The site on this target, a bacterial SRPBCC domain-containing protein, poses a mixed chemical problem. Much of it is loop, where exposed backbone groups and charged side chains lie beside tryptophan, methionine and leucine. A binder has to cover the greasy parts while replacing the hydrogen bonds that the polar parts make with water.

The target sequence is: MEMTTDTHQVLSEVGRFRIDYEVFINAPVERTFRALVEEPHLYWTHTWSENPHSIILEPRIGGRFFEQFDESGNGVLYGTVEMILPPYRLRYSGNVGMLKAVHFIFDLELEEKDGGTLLREVTLAAGDVSQKMIANMLAGSAEVYEGKLKALLEGGQA

The starting design, a 65-residue minibinder, is: DIFPTNIWAYIDGPDQLRFAIRFLVEEVRELDPDFELDVDIEEIEDEEELEEIIDELRRRLRELR

The predicted pose of the binder on its target:
């Protein structure tokens, strides 16, 4: 029997990476955590649809973090909540809607600091990864948390 | 850049980018039902070219809304 058929390729390389990100948000930890889990539609930008119908995180173990494209209920799952300890910890995992054999863990920890919140995110990834993905994911965390969430929580306090 | 980053910025490979293009075309067609791409993306392997098509589709969606 010939085993040179390319349909059964042997194990390929599996990449792994870790990204550590943090940002200080001048808002109380309870308010910051509430925005994080109840208001993703106000800060999350990494969507399939240019104008999604909804972006929802269900704040419970096994809850979904997902986008709906329209009123039909069609959408994409970004991940599933694995641990939630308000107001300090949220951990979810999935592929963020990417069309790749890759799995991410996003582990967020909030700490009260100087009257505000130090938000730390550890991103762990395994699978079909690339250097472009690594660079873009770090920039994406900055866009979402520093560019949107921080601005949301610190805005309107003039 | 005036656009927020969307999911295609985190994917690569011509197959993944072509899928993103097909998805965005369907979004355009919800607003402009007669829209068709003027290129055959199944023949395009260059990722920069595919990414330019994505950017153009995103610009059109913003114009149509």
């Amino acid at each position: 029997m010939e085993m040179t058929t390319d349909t059964h390729q042997v194990l390929s390389e599996v990449g792994r990476f870790r990204i550590d990100y943090e940002v200080f948000i001048n808002a109380p930890v309870e308010r910051t955590f509430r925005a994080l889990v109840e208001e993703p539609h106000l800060y999350w930008t990494h969507t399939w649809s240019e104008n999604p119908h909804s972006i929802i995180l269900e704040p419970r173990i096994g809850g979904r973090f997902f986008e709906q494209f329209d009123e039909s209920g069609n959408g994409v799952l970004y991940g599933t909540v694995e641990m939630i300890l308000p107001p300090y910890r949220l951990r979810y995992s999935g592929n963020v809607g990417m069309l790749k054999a890759v799995h991410f863990i996003f582990d967020l920890e909030l700490e009260e600091k100087d009257g505000g919140t130090l938000l730390r995110e550890v991103t762990l990834a395994a699978g079909d990864v690339s250097q472009k993905m690594i660079a873009n994911m770090l920039a994406g965390s900055a866009e979402v948390y520093e560019g949107k969430l921080k601005a949301l929580l610190e805005g309107g306090q003039a | 850049d005036i656009f927020p980053t969307n999911i295609w910025a985190y994917i690569d490979g011509p197959d993944q980018l072509r899928f993103a293009i097909r998805f965005l075309v369907e979004e355009v067609r919800e607003l402009d039902p007669d829209f068709e791409l003027d290129v055959d993306i199944e023949e395009i392997e260059d990722e920069e070219e595919l990414e330019e098509i994505i950017d153009e589709l995103r610009r059109r969606l913003r114009e149509l809304r």

Every structure and every change in binding described here is computed, and none is measured. Each round adds mutations to the template, the best design so far.

The binder meets the target with an N-terminal loop and two helices. In the loop, binder I7 pairs its backbone with target T47, and binder Y10 lies against target H46, M98, N136 and M137. From the first helix, F19 and F23 cover target W48. From the second, R58 and R62 form salt bridges with target E50.

Round 1 makes T5->S + D12->E + Q16->E, and the complex is predicted to be tighter than with the starting design. In the loop, S5 keeps threonine's hydrogen bonds to target E143, though the backbone bond to target H46 goes. E12 retains a hydrogen bond to target S130 and trades a salt bridge with target K100 for packing against target K132. On the first helix, E16 still touches target L99 but no longer bonds to its backbone. The added negative charge may suit the nearby target lysines, but the contacts alone do not explain the gain. All three mutations enter the template.

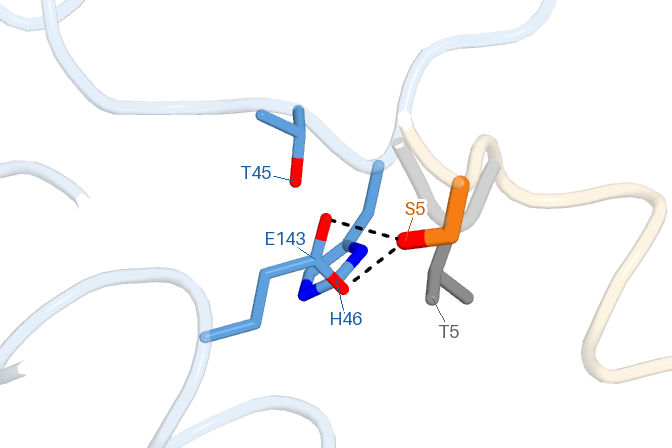
T5->S beside target T45, H46 and E143, with the old side chain in gray, the new one in orange and target residues in blue. Throughout, dashed lines are the polar contacts of just the one model drawn; the text goes by what most predictions agree on, which may be fewer bonds.

In round 2, I7->E + Y10->M + F23->M leaves the binder a far weaker one in the prediction. No reliable pose emerges, so only the old contacts can guide us. I7 lay against target T47, W48 and M98, an awkward place to bury a carboxylate. The methionines replace flat rings that rested on target H46 and N136 (Y10) and on target W48, S49 and F69 (F23). Any of these could be costly, and the template stands.

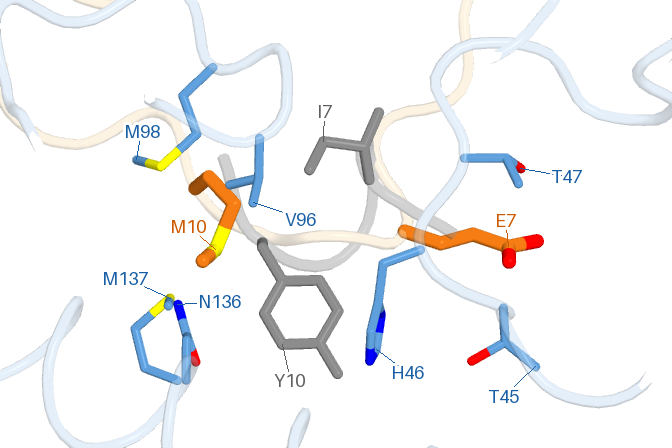
Y10->M and I7->E with target H46, T47, V96, M98, N136 and M137.

Were the binder to take on Y10->G + E12->R, as in round 3, the expected result would be a large loss of binding. The model cannot place this variant with confidence. Glycine removes the ring from target H46 and N136 and makes the loop more flexible, while arginine brings positive charge toward target K132. Both are plausible liabilities, and neither is kept.

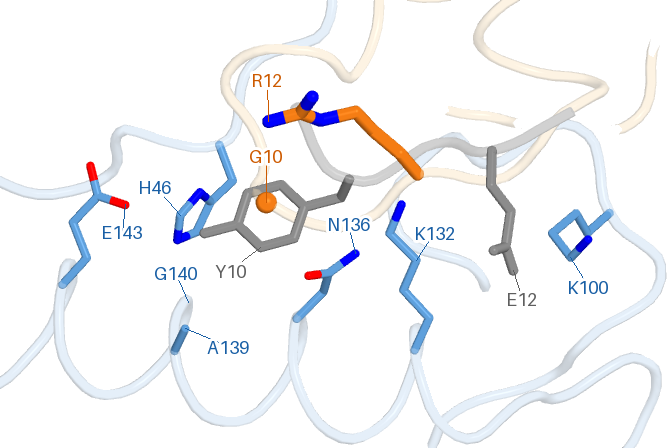
Y10->G and E12->R with target H46, K100, K132, N136 and E143.

Predicted binding after round 4, I7->L + Y10->L + F23->W, is far worse than that of the template. Again there is no dependable pose. All three positions stay hydrophobic, but leucine branches differently from isoleucine and lacks tyrosine's flat face, and tryptophan needs more room beside target W48 and F69. Shape therefore seems to matter, although the round cannot say at which position.

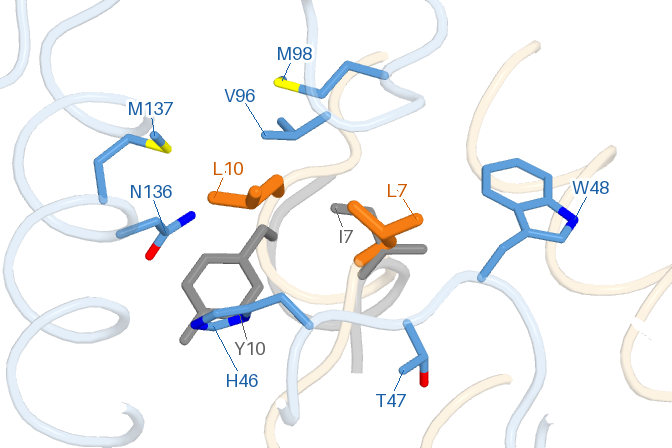
I7->L and Y10->L with target H46, T47, W48, M98 and N136.

Round 5 brings Y10->F + R65->F, and the modelled complex is tighter than with the template. F10 keeps the contacts with target H46 and N136 and adds target M98 and G140. Without its hydroxyl, the ring may settle more easily into this partly nonpolar spot. At the binder's C-terminus, F65 gives up arginine's hydrogen bond to the backbone of target E50 but still lies against target E50 and N51. The pair shares the credit and is carried forward.

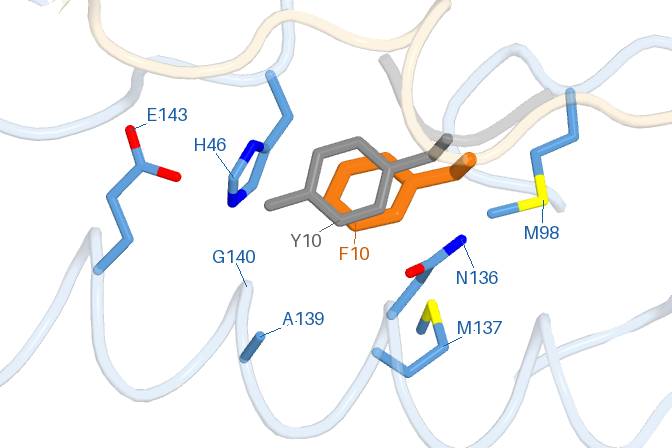
Y10->F among target H46, M98, N136, M137 and G140.

In round 6, I7->W + F65->H is predicted to leave the binder much weaker. No trustworthy pose is found. I7 was fitted against target H46, T47 and W48 while pairing with the T47 backbone, and a bulky indole could pry that arrangement apart. Histidine also offers target E50 and N51 a smaller, more polar ring. The template is unchanged.

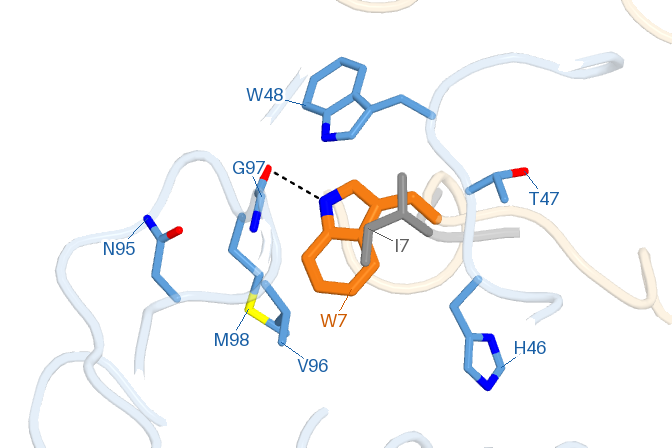
I7->W with target H46, T47, W48, V96 and M98.

Were the binder to adopt round 7's I7->H + W8->F, the computed result would be a large loss of binding. This variant does have a pose, but a shifted one. H7 leaves target H46, T47 and W48, backbone pairing included, and hydrogen-bonds to target E143 instead. F8 still touches target W48 but loses tryptophan's hydrogen bond to its backbone. Binder P4 also leaves target T45, and new contacts with target W48 from binder I11 and R58 do not appear to compensate. This suggests that I7 helps hold the loop in register, and both mutations are dropped.

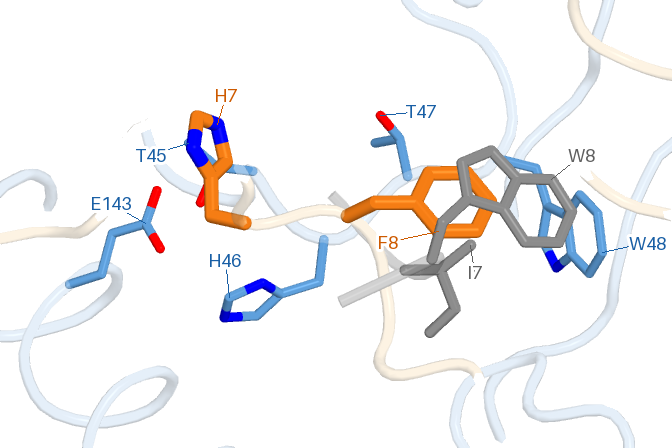
I7->H and W8->F with target T45, H46, T47, W48 and E143, the old binder laid onto the new pose.

After I11->L + E16->K in round 8, binding is expected to be far worse than that of the template. The prediction settles on no clear pose. Leucine reshapes the loop's contact with target M98, and lysine reverses the charge next to target L99, close to target K100. Repulsion is a reasonable suspect, but its effect cannot be separated from that of leucine.

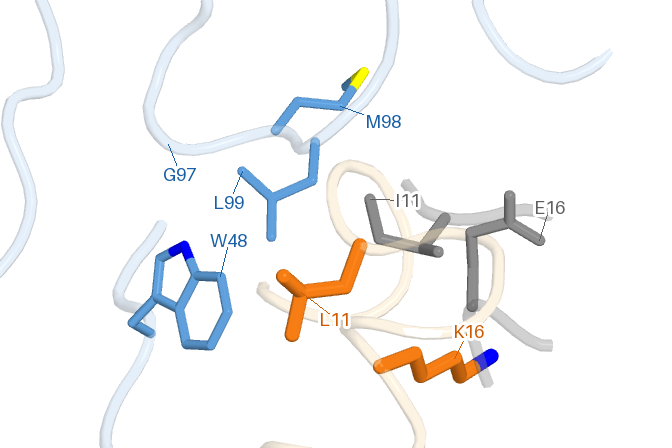
I11->L and E16->K with target W48, G97, M98 and L99.

With round 9's P4->M + I11->Q, the complex is likely looser than with the template, according to the model. Proline rested on target T45, whereas M4 only grazes target E143. Q11 leaves target M98 for target L99 and hydrogen-bonds to its backbone, while binder F65 slips off target E50. The new bond apparently does not repay the lost packing or proline's rigidity, so the template stays.

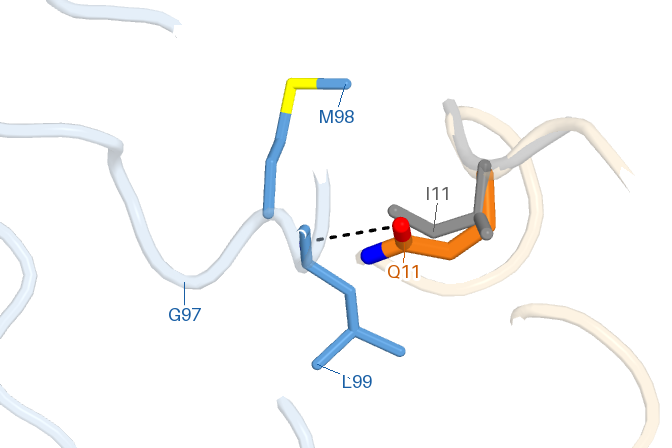
I11->Q beside target G97, M98 and L99.

In round 10, N6->D + I7->E + E12->R leaves the binder far weaker by prediction. No convincing pose results. N6 only brushed the target loop around T45 to E50, but aspartate adds a negative charge there, next to another replacing the well-packed I7. Arginine meanwhile puts a positive charge near target K132. None is retained.

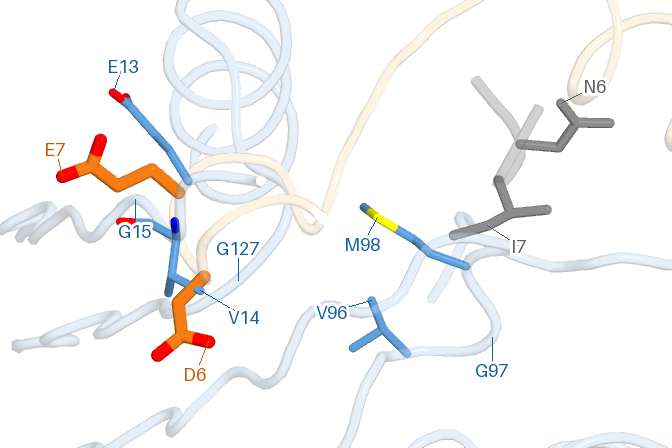
I7->E and N6->D with target V96, G97 and M98, the variant laid onto the earlier design's pose.

Were the binder to take on just I7->E + E12->R, as in round 11, the predicted result would again be a large loss of binding. The pose remains undetermined, so N6->D is not needed for the previous loss. The cause could be a carboxylate where isoleucine met target H46, T47 and W48, an arginine where glutamate met target S130 and K132, or both.

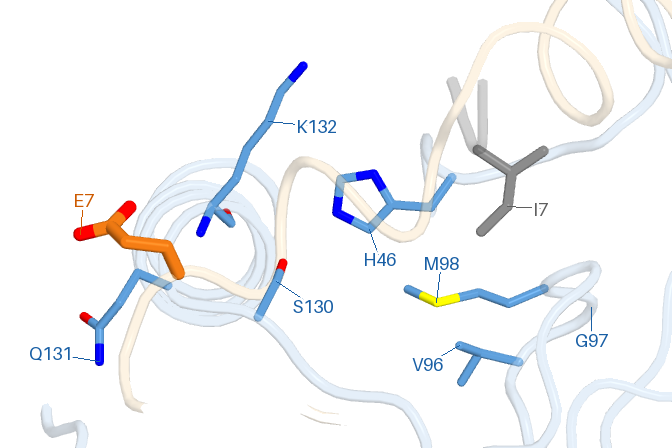
I7->E with target H46, V96, G97 and M98, the variant laid onto the earlier design's pose.

Computed binding after round 12, P4->Y + F23->W, is much worse than that of the template. The variant cannot be placed reliably. Both mutations enlarge side chains already in contact, P4 with target T45 and F23 with target W48, S49 and F69. Crowding is a possible explanation, as is the loss of proline's constraint on the loop.

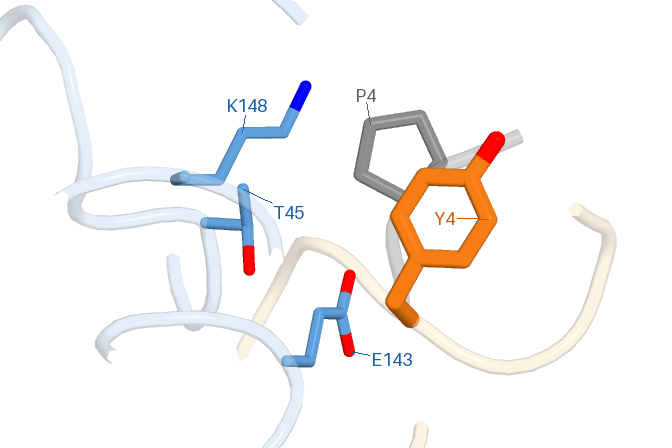
P4->Y with target T45, E143 and K148, the variant laid onto the earlier design's pose.

Round 13 makes F10->L + L61->A, and the modelled complex is far looser than with the template. L10 touches target M98, N136 and M137 but loses target H46 and G140, and binder S5 loses its backbone bond to target E143. On the second helix, A61 still meets target E50, with less surface to offer. Position 10 seems to need a ring to span from H46 to the target helix, though alanine may contribute to the loss. Both are set aside.

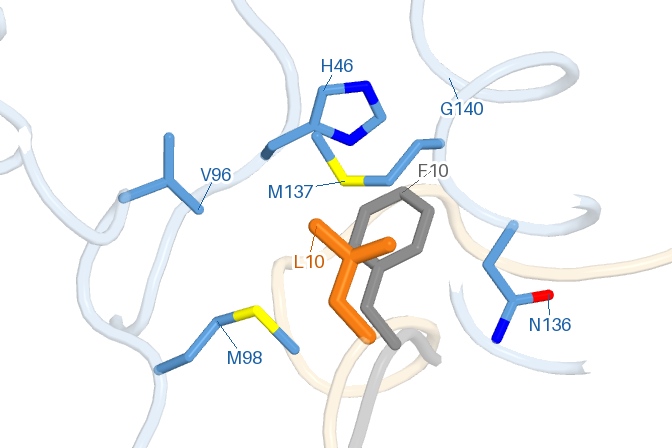
F10->L among target H46, M98, N136, M137 and G140.

In round 14, N6->G + I11->F leaves the binder a stronger one in the prediction. Where asparagine made only glancing contacts, G6 forms a backbone-to-backbone hydrogen bond with target T45, perhaps because glycine can adopt angles that other residues resist. F11 exchanges target M98 for target W48 and L99, a hydrophobic pair suited to a ring, and binder F10 gains target M137. The costs include binder W8's hydrogen bond to target W48, binder F23's contact with target S49 and binder E51's salt bridge with target K132. Both mutations join the template.

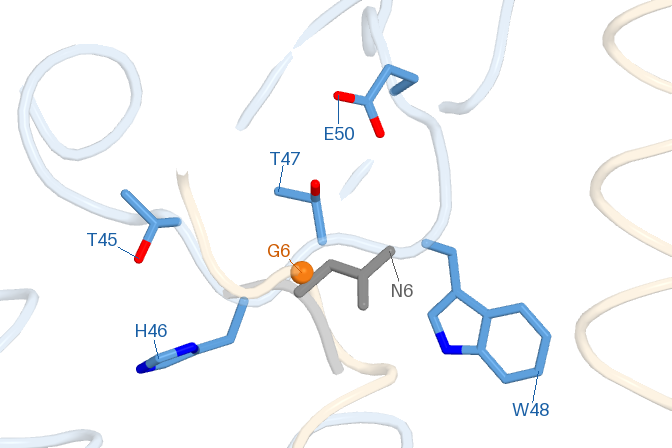
N6->G along target T45, H46, T47, W48 and E50.

Were the binder to take on E30->K + R59->E, as in round 15, the expected result would be an improvement in binding. Neither original residue had a lasting contact with the target. K30, on the first helix, now forms a salt bridge with target D70, while E59, on the second, stays out of the interface. Binder E27 loses its contacts with target S49 and E50. The salt bridge is the most visible explanation, although E59 may act indirectly, and the pair is carried forward.

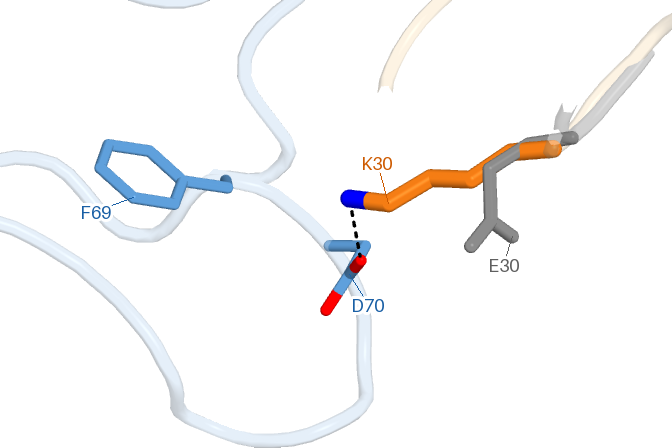
E30->K beside target F69 and D70.

Predicted binding after round 16, P4->V + E51->K, is worse than that of the template. V4 does not hold target T45 as proline did, and the neighbouring loop lets go too: binder S5 loses bonds to target H46 and E143, and binder G6 its pairing with target T45. On the second helix, K51 puts a like charge near target K132, which glutamate only skimmed. Binder E27 regains its bond to target S49, but the template stands.

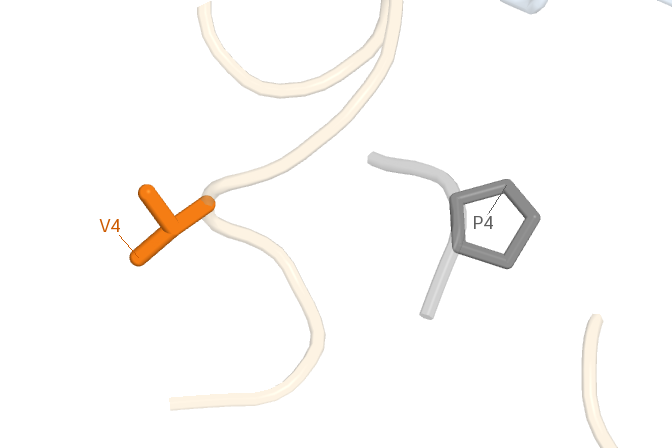
P4->V, with the old binder laid onto the new pose and no target residue close enough to be drawn.

With W8->Y + R29->Q in round 17, the modelled complex is about as tight as with the template. Y8 rests on target W48 as tryptophan did and adds a hydrogen bond to its backbone. Position 29, on the first helix, has no stable target contact before or after. The extra bond may merely offset the smaller ring, and the template is retained.

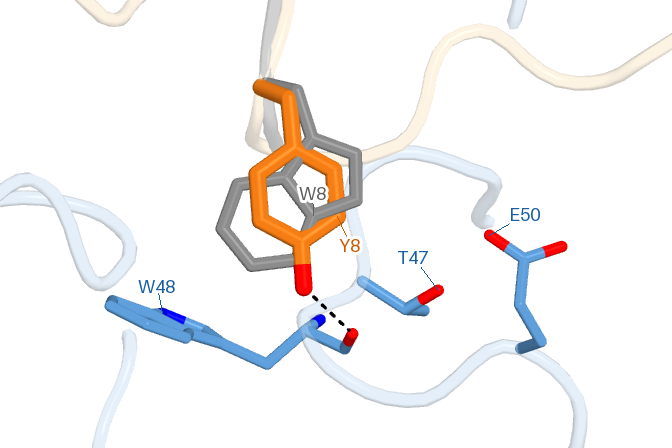
W8->Y beside target T47, W48 and E50.

In round 18, W8->Y + E48->D leaves the binder about equally good, as predicted by the model. Y8 makes the same contacts with target W48, and binder position 48, on the second helix, stays clear of the target. With two different partners giving the same outcome, tyrosine looks like a tolerated alternative at position 8. It is not adopted.

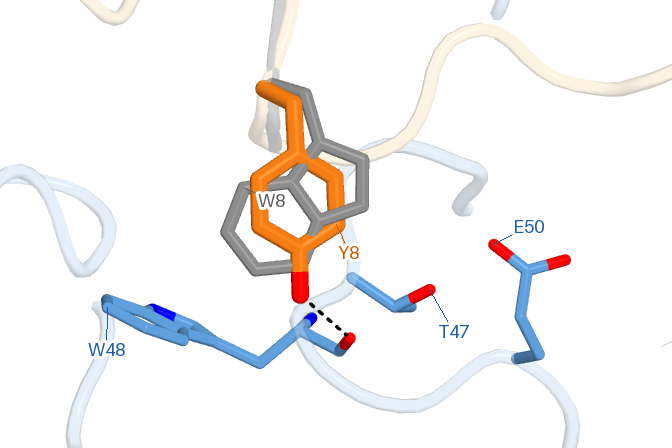
W8->Y with target T47, W48 and E50.

The best design is thus the template from round 15, carrying T5->S + N6->G + Y10->F + I11->F + D12->E + Q16->E + E30->K + R59->E + R65->F. It is predicted to bind far better than the start, with a confidently modelled interface.

Its sequence is: DIFPSGIWAFFEGPDELRFAIRFLVEEVRKLDPDFELDVDIEEIEDEEELEEIIDELRERLRELF

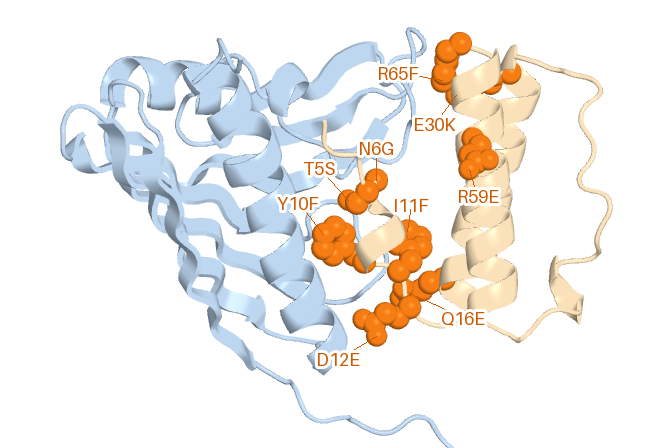
The whole final complex, with the target in pale blue, the binder in pale orange and the side chains that differ from the start as orange spheres.

Against this target, the predictions favor a closely fitted N-terminal loop. That means proline at binder position 4, a small hydroxyl at 5 for target H46 and E143, and G6 and I7 pairing their backbones with target T45 and T47. Every variant that replaces P4 or I7 fares worse, though always alongside other mutations.

They also favor aromatic cover for the hydrophobic patch: phenylalanine at binder position 10 between target H46, M98 and M137, tryptophan or tyrosine at 8 on target W48, and phenylalanines at 11, 19 and 23 around target W48, L99 and F69. At the rim, charges should complement the target, with binder E12 and E16 near target K132 and K100, binder K30 at target D70, and binder R58 and R62 at target E50, where binder L61 and F65 add packing.

The changes to avoid, judging from combined mutations, are a polar or reshaped side chain at binder position 7, a nonaromatic one at 10, methionine or tryptophan at 23, and positive charge at 12, 16 or 51, near the target's lysines.